Shaping a minibinder against a DUF6036 domain-containing protein

A binder at this site has to cover oily side chains that lie right beside polar backbone groups. The target is a DUF6036 domain-containing protein from Bacteria candidate phyla, possibly one domain of it, and the binder is a 90-residue minibinder that meets it through helices 1 and 3. None of these binders has been made or assayed, so every structure and binding effect is a prediction.

Target sequence: MNMFVKIFKVFNDAKVKYLVIGGVAVNLHGYPRFTGDLDVLLFLNKENLSRVDVVMKKLGYSERLPVSIMNLSDGEQVKKWVKEKNFKAFTFNPPEHELLQIDIVIEESLKFEQFYGKKLMKEFSGVKIPVVSLGDLIQMKKKTGRSKDEDDLQVLKHLSQL

Starting binder: MSYEEYLEEIEKLQRKAQKTVFRRIEGLESNEEIKKEFQEIKKELQELKDEVSDDEDLRELKMLIEELLFILEYFIQNVAEAIEEERKKQ

Co-folded model of the target and the binder:
Amino acid sequence: MNMFVKIFKVFNDAKVKYLVIGGVAVNLHGYPRFTGDLDVLLFLNKENLSRVDVVMKKLGYSERLPVSIMNLSDGEQVKKWVKEKNFKAFTFNPPEHELLQIDIVIEESLKFEQFYGKKLMKEFSGVKIPVVSLGDLIQMKKKTGRSKDEDDLQVLKHLSQL
Amino acid sequence: MSYEEYLEEIEKLQRKAQKTVFRRIEGLESNEEIKKEFQEIKKELQELKDEVSDDEDLRELKMLIEELLFILEYFIQNVAEAIEEERKKQ
């Protein structure tokens, strides 16, 4: 089983509330390209984060920082980290023999319900995958301003006009 | 082949997949032909995967191929569903 499909299946089985964004979302919207990591938004309440904590330990993933994922449930502290420390992503490092990093994108996760309400459900190999809408994906890439995001943006804008 | 030569072949197949996606979107080919093109790309990627799988120095290339195979399998499934929907309308 491909590592992406394995992660989505495990998240779904544990009823994790998440949304696929970034490079994987670009692929699922119709532009095949390498990504090398998995970017998601999470609902940042204690219940959902507890499910993520359990799932990541089962998968052998570990927090990059010496800070538990559970700290993301304190919305005021997270807002301070975004503003004062430019905290963009909470990263999980893969176990040995895996290369796929998993990032929780923080600032957008503070607005999770906005993005989740517009999600598209994609299905692959019996696994349902909640994916950010094409319109929201375009807006997220405009905000980052990175070179690879500009390339993606050009392609995504073309796809949205069809 | 060297690491760089394998990487160039993998990237060529990625670009071929991208072109196939654009031809599908523009309606230039039937869904049956599009599916066949994706299947051909998948076959070539599988052959490259077999060539690199036993060499630890090429492990990163194996993982790149597996990522692209995941995406191609998704597109093949999507096109197959579109073909089936077309048949139901006939």

At the outset, both helices touch the target loop that includes Pro32 and Phe34. Helix 1 also reaches target Leu159, while helix 3 runs from target Leu99 past Phe4 to Phe124. Each variant is built on the best design so far, called the parent, and compared with it.

1. E60Y/E67H, both in helix 3, comes out far ahead in the prediction. Binder Glu60 only grazes target Leu99, whereas Tyr60 rests against it. Like Glu67, His67 touches target Phe4, Phe34 and Thr35 and hydrogen-bonds to the Thr35 backbone, but it adds a bond to Asn27. Removing two carboxylates from oily surroundings may also help, though neither change is tested alone. This variant becomes the parent.

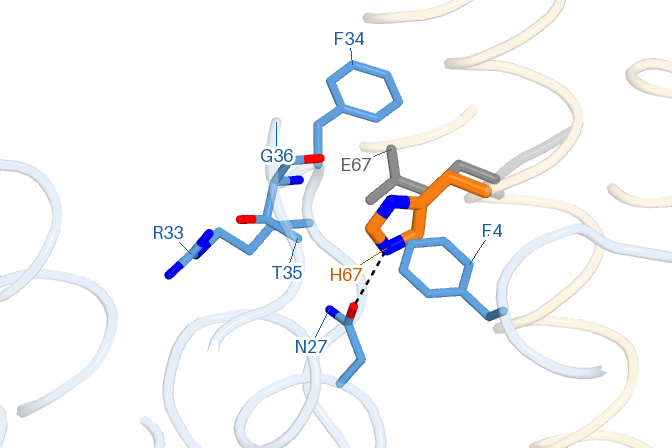
E67H beside target Phe4, Asn27, Phe34 and Thr35, with the old side chain gray, the new one orange and target residues blue. Dashes in these pictures mark polar contacts in a single prediction; the description keeps to bonds found in a majority of the models.

2. With I25S/E73Y, predicted affinity is lower. In helix 1, Ile25 lies against target Leu159 and Leu162, and serine trades that packing for a hydrogen bond to His158. In helix 3, Tyr73 touches target Phe124 as Glu73 does. The new bond may not repay the lost hydrophobic contact, and the parent stays.

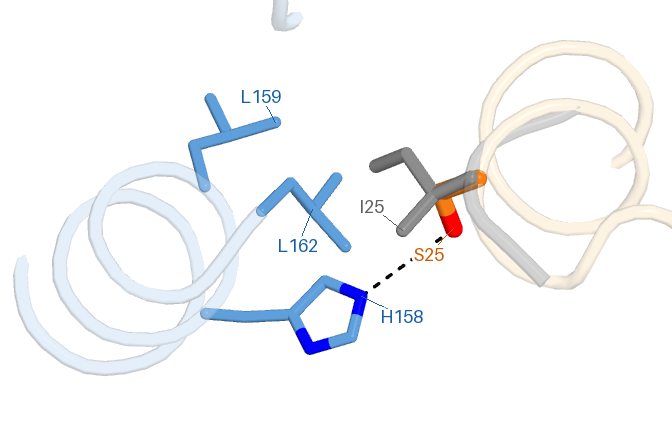
I25S with target His158, Leu159 and Leu162.

3. E73Y/Q77M is predicted to weaken binding greatly. Binder Tyr73 again keeps contact with target Phe124. One turn along helix 3, Gln77 bonds to the target Glu123 backbone and touches Phe124, while Met77 finds no lasting partner. Binder His67 also loses its hold on target Thr35. Methionine cannot reproduce an amide's hydrogen bonding, which may account for part of the drop.

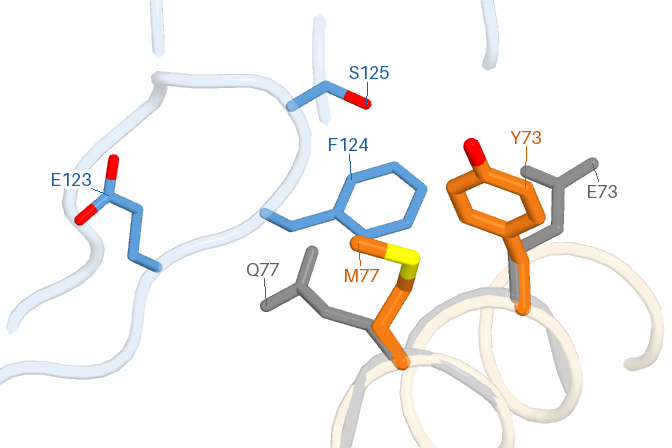
Q77M and E73Y near target Glu123, Phe124 and Ser125.

4. Q18L/L68I falls far behind in the prediction. In helix 1, Leu18 still touches target Tyr31 and Pro32 and reaches Val155, but cannot make Gln18's hydrogen bond to the Pro32 backbone. In helix 3, the beta-branched Ile68 gives up Leu68's contact with target Phe34. Either loss along this loop could be responsible.

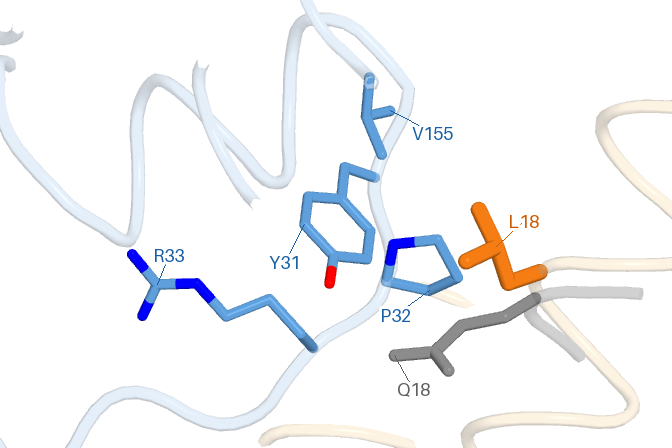
Q18L among target Tyr31, Pro32, Arg33 and Val155.

5. For I25V/M63A, the modelled interaction gets weaker. Binder Val25 keeps target Leu162 but exchanges Leu159 for His158. In helix 3, Met63 leans on target Leu99, whereas Ala63 merely brushes Leu99 and Phe34. Binder His67 also loses its backbone bond to target Thr35. Shortening both side chains plausibly leaves the interface less well filled.

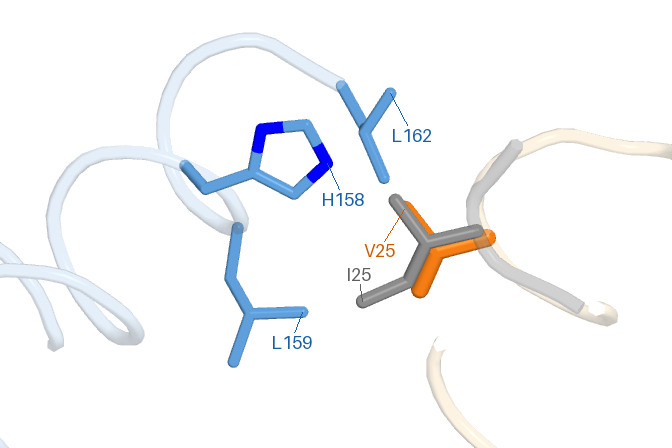
I25V alongside target His158, Leu159 and Leu162.

6. F70Y/E73D, in helix 3, is much less likely to bind, by the model. Binder Phe70 sits among target Asn2, Phe4, Val5, Leu28 and Phe124. Tyr70 bonds to the Asn2 backbone but retains only Asn2 and Phe124 as packing partners, and the shorter Asp73 loses Phe124. Hydrogen bonds from binder Glu66, His67 and Gln77 also disappear, suggesting that the helix seats differently.

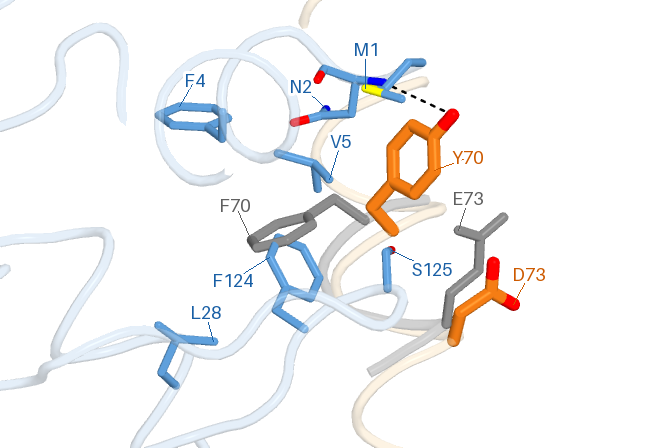
F70Y and E73D with target Asn2, Phe4, Val5, Leu28 and Phe124.

7. M63Y/E73I comes out behind in the prediction. Binder Tyr63 keeps target Leu99, adds Phe34 and Leu100, and bonds to the Gly36 backbone, while Ile73 still touches Phe124. However, binder Tyr60 loses target Leu99 and His67 loses its bond to Thr35. The bulky ring may be gaining contacts at its neighbours' expense.

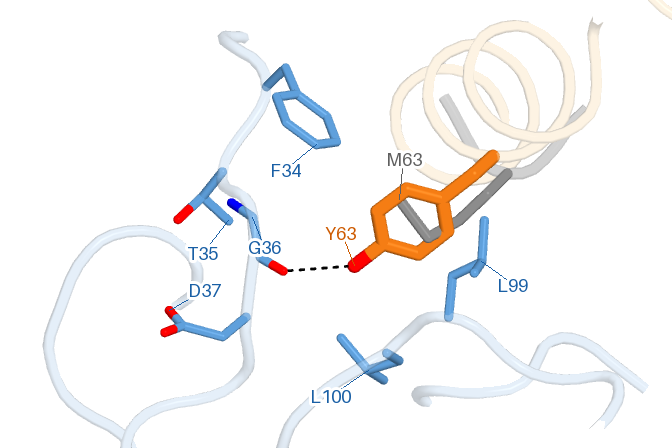
M63Y beside target Phe34, Gly36, Leu99 and Leu100.

8. Predicted affinity is lower for M63I/H67T. Binder Thr67 preserves histidine's packing and its bond to the target Thr35 backbone, but lacks the bond to Asn27. Binder Ile63 keeps target Leu99 and adds Met3. Other contacts shift too: binder Arg59 gains a bond to the target Glu96 backbone, while Ile25 leaves Leu159 and Tyr60 leaves Leu99. The missing Asn27 bond is one possible cause among several.

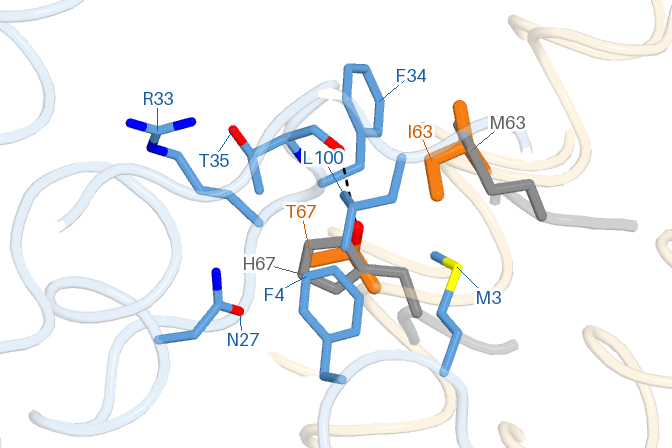
H67T and M63I near target Met3, Phe4, Asn27, Phe34 and Thr35.

9. Q18L/F70Y makes the modelled interaction much weaker. Binder Leu18 again forfeits the bond to the target Pro32 backbone, and Tyr70 keeps most of phenylalanine's neighbours but loses target Leu28. Binder Glu66 and His67 lose their bonds to target Asn2 and Thr35, respectively. Both changes have now accompanied two large predicted losses, although neither is isolated.

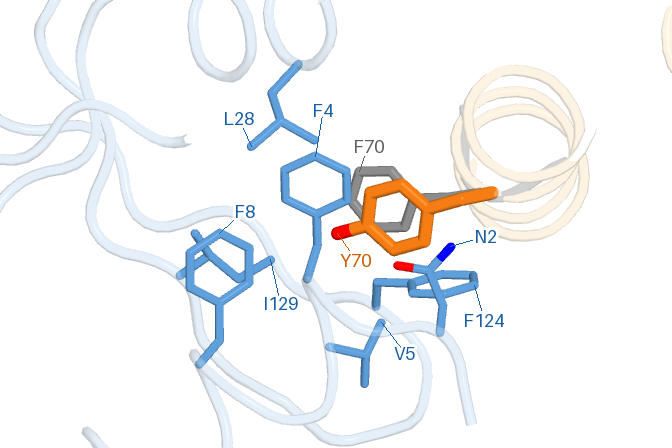
F70Y among target Asn2, Phe4, Val5, Leu28 and Phe124.

10. By the model, I71R/F75L is far less likely to bind. In the parent's helix 3, Ile71 touches target Asn27 and Pro32, and Phe75 touches Gly30 and Pro32. The variant cannot be placed reliably on the target, so its contacts are unknown. A long, charged arginine may be hard to fit where a compact hydrophobic residue meets the loop.

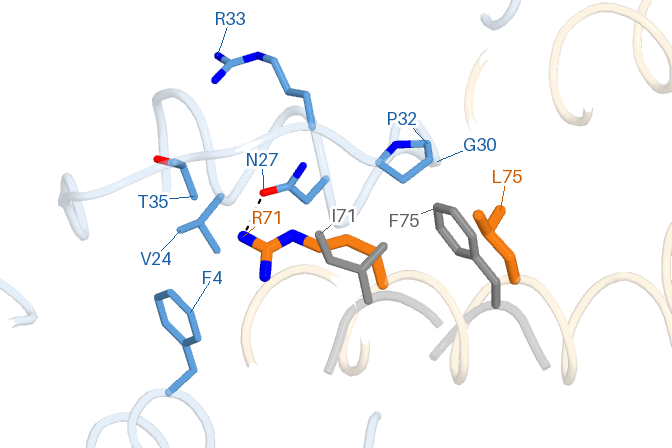
I71R and F75L with target Asn27, Gly30 and Pro32.

11. F70Y/F75Y is predicted to weaken binding. Binder Tyr75 keeps its packing and adds hydrogen bonds to the backbone of target Asn27, Gly30 and Tyr31, and Tyr74 gains Lys122. Binder Tyr70, however, loses target Phe4 and Leu28. Every variant carrying Tyr70 has trailed its parent, which suggests that the added hydroxyl is awkward in this largely oily patch.

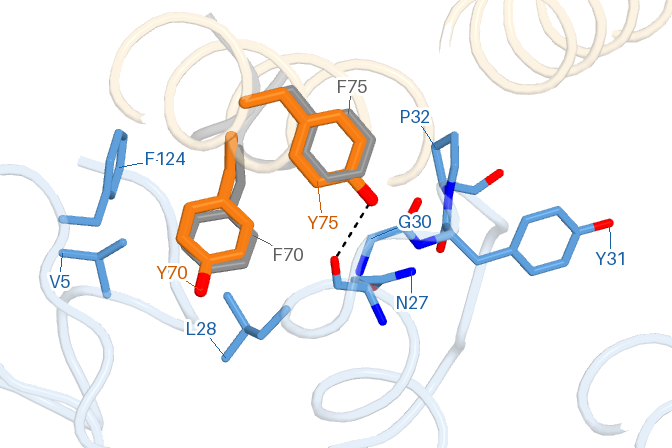
F70Y and F75Y beside target Val5, Asn27, Gly30, Tyr31, Pro32 and Phe124.

12. With Q14I/Q77A, predicted affinity is much lower. In helix 1, Gln14 lies against target Arg33 and Phe34 and bonds to the Phe34 backbone, whereas Ile14 only skims Pro32. Binder Ala77 loses target Glu123 and Phe124, and His67 loses its bond to Thr35. Neither new side chain can hydrogen-bond, so the pair probably removes useful anchors to the target backbone.

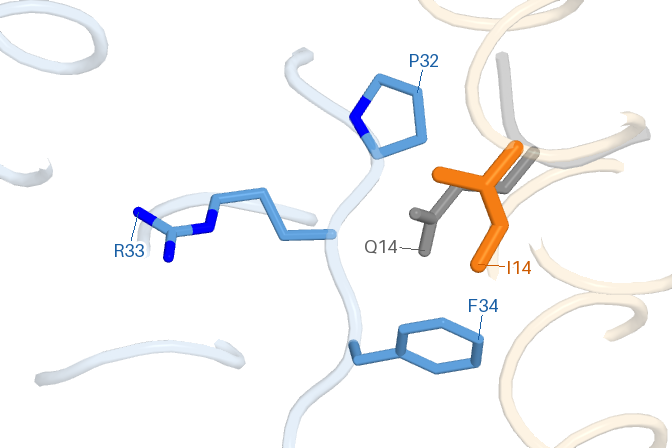
Q14I near target Pro32, Arg33 and Phe34.

13. V21A/F75L is predicted to strengthen binding. Both smaller residues keep the old partners: Ala21 in helix 1 touches target Pro32, and Leu75 touches Gly30 and Pro32. Binder Tyr74 gains a bond to the target Leu28 backbone, while Ile25 loses Leu162. Less bulk around Pro32 may let the helices settle better. Since Leu75 is tolerated here, Arg71 looks the likelier problem in variant 10. Both changes join E60Y/E67H in the new parent.

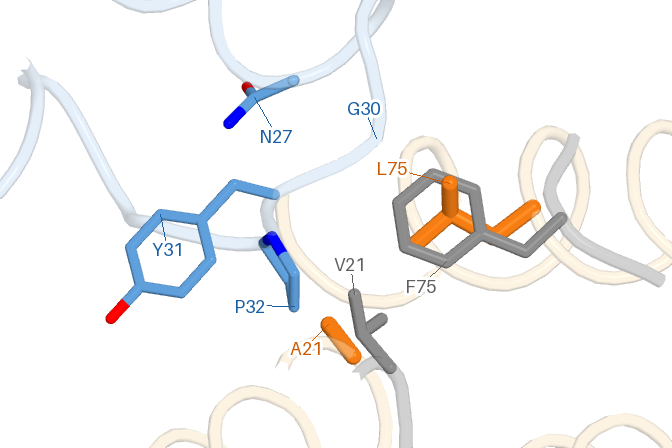
F75L and V21A around target Asn27, Gly30, Tyr31 and Pro32.

14. A21R/E66N ends up behind in the prediction. Binder Arg21 keeps target Pro32, reaches Gly30 and Leu159, and bonds to the Gly30 backbone, while Ile25 regains Leu162. In helix 3, Asn66 bonds to target Asn2 through its own backbone, just as Glu66 does. These contacts do not explain the decline, and the parent is kept.

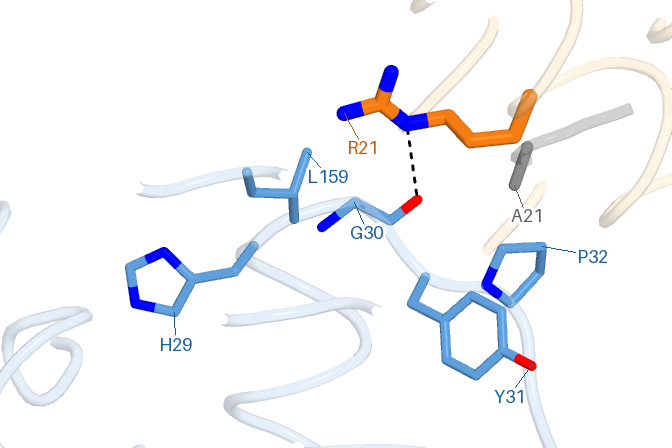
A21R with target Gly30, Pro32 and Leu159.

15. E56Y/F70N leaves predicted affinity about the same. Binder position 56 lies in a loop and makes no persistent contact with either side chain. Binder Asn70 touches target Asn2 and bonds to it through its own backbone, but gives up Phe4, Val5 and Phe124, and Gln77 loses its bond to Glu123. The contacts do not explain the tie, which suggests that lost packing alone cannot account for the Tyr70 results. Neither change is carried forward.

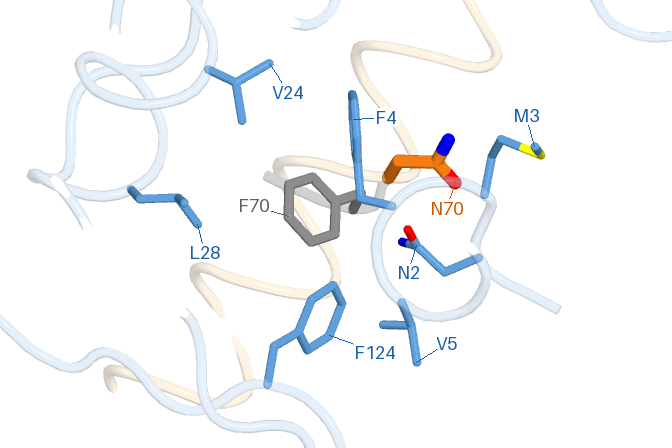
F70N beside target Asn2, Phe4, Val5 and Phe124.

16. With F22L/L64M, the modelled interaction gets stronger. Phe22 in helix 1 touches target Val155 in the starting design but has no stable partner in the parent, whereas Leu22 nestles against Tyr31 and Val155. In helix 3, Met64 keeps leucine's contact with target Phe34. Binder Glu26 gains target His158, and Tyr60 gains Phe34. A better hydrophobic fit is a plausible reason, and both changes are kept.

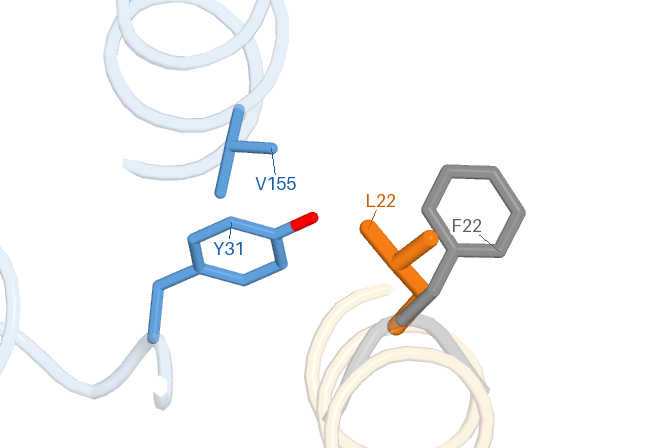
F22L with target Tyr31 and Val155.

Variant 16 is the best design overall. It carries V21A/F22L/E60Y/L64M/E67H/F75L and comes out far ahead of the start in the prediction, with a confidently modelled interface.

Final binder: MSYEEYLEEIEKLQRKAQKTALRRIEGLESNEEIKKEFQEIKKELQELKDEVSDDEDLRYLKMMIEHLLFILEYLIQNVAEAIEEERKKQ

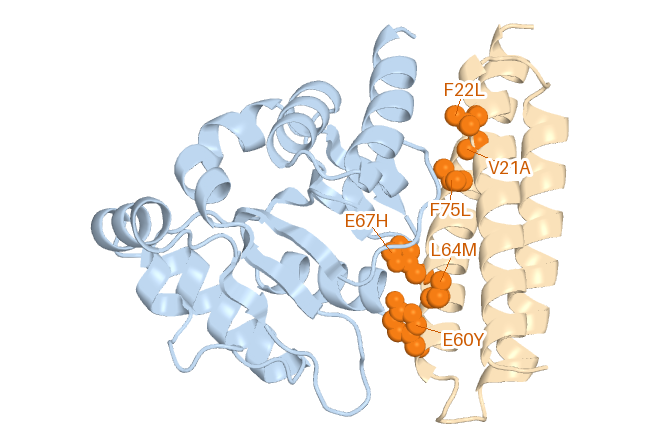
The final complex, with the target pale blue, the binder pale orange and side chains that differ from the start as orange spheres.

The predictions favor a binder that pairs hydrophobic packing with hydrogen bonds to the target backbone. Binder Gln14, Gln18 and Gln77 supply amides for target Phe34, Pro32 and Glu123, while His67 links Thr35 with Asn27 and Tyr74 bonds to Leu28. Around target Pro32, the favored binder residues are the aliphatic Ala17, Ala21, Ile71 and Leu75. Binder Tyr60, Met63, Met64 and Leu68 cover the patch formed by target Phe34 and Leu99, and Leu22 and Ile25 extend hydrophobic cover to target Val155 and Leu159.

The predictions disfavor variants that make those glutamines nonpolar, shorten Ile25, replace Met63 or Glu73, or place arginine at binder position 21 or 71. Position 70 appears to tolerate asparagine better than tyrosine. Because all changes come in pairs, these preferences for single positions remain inferences. Added contacts do not guarantee higher predicted affinity, so it is worth checking what a change costs elsewhere, particularly the bond from binder His67 to target Thr35, which many of the trailing variants lose.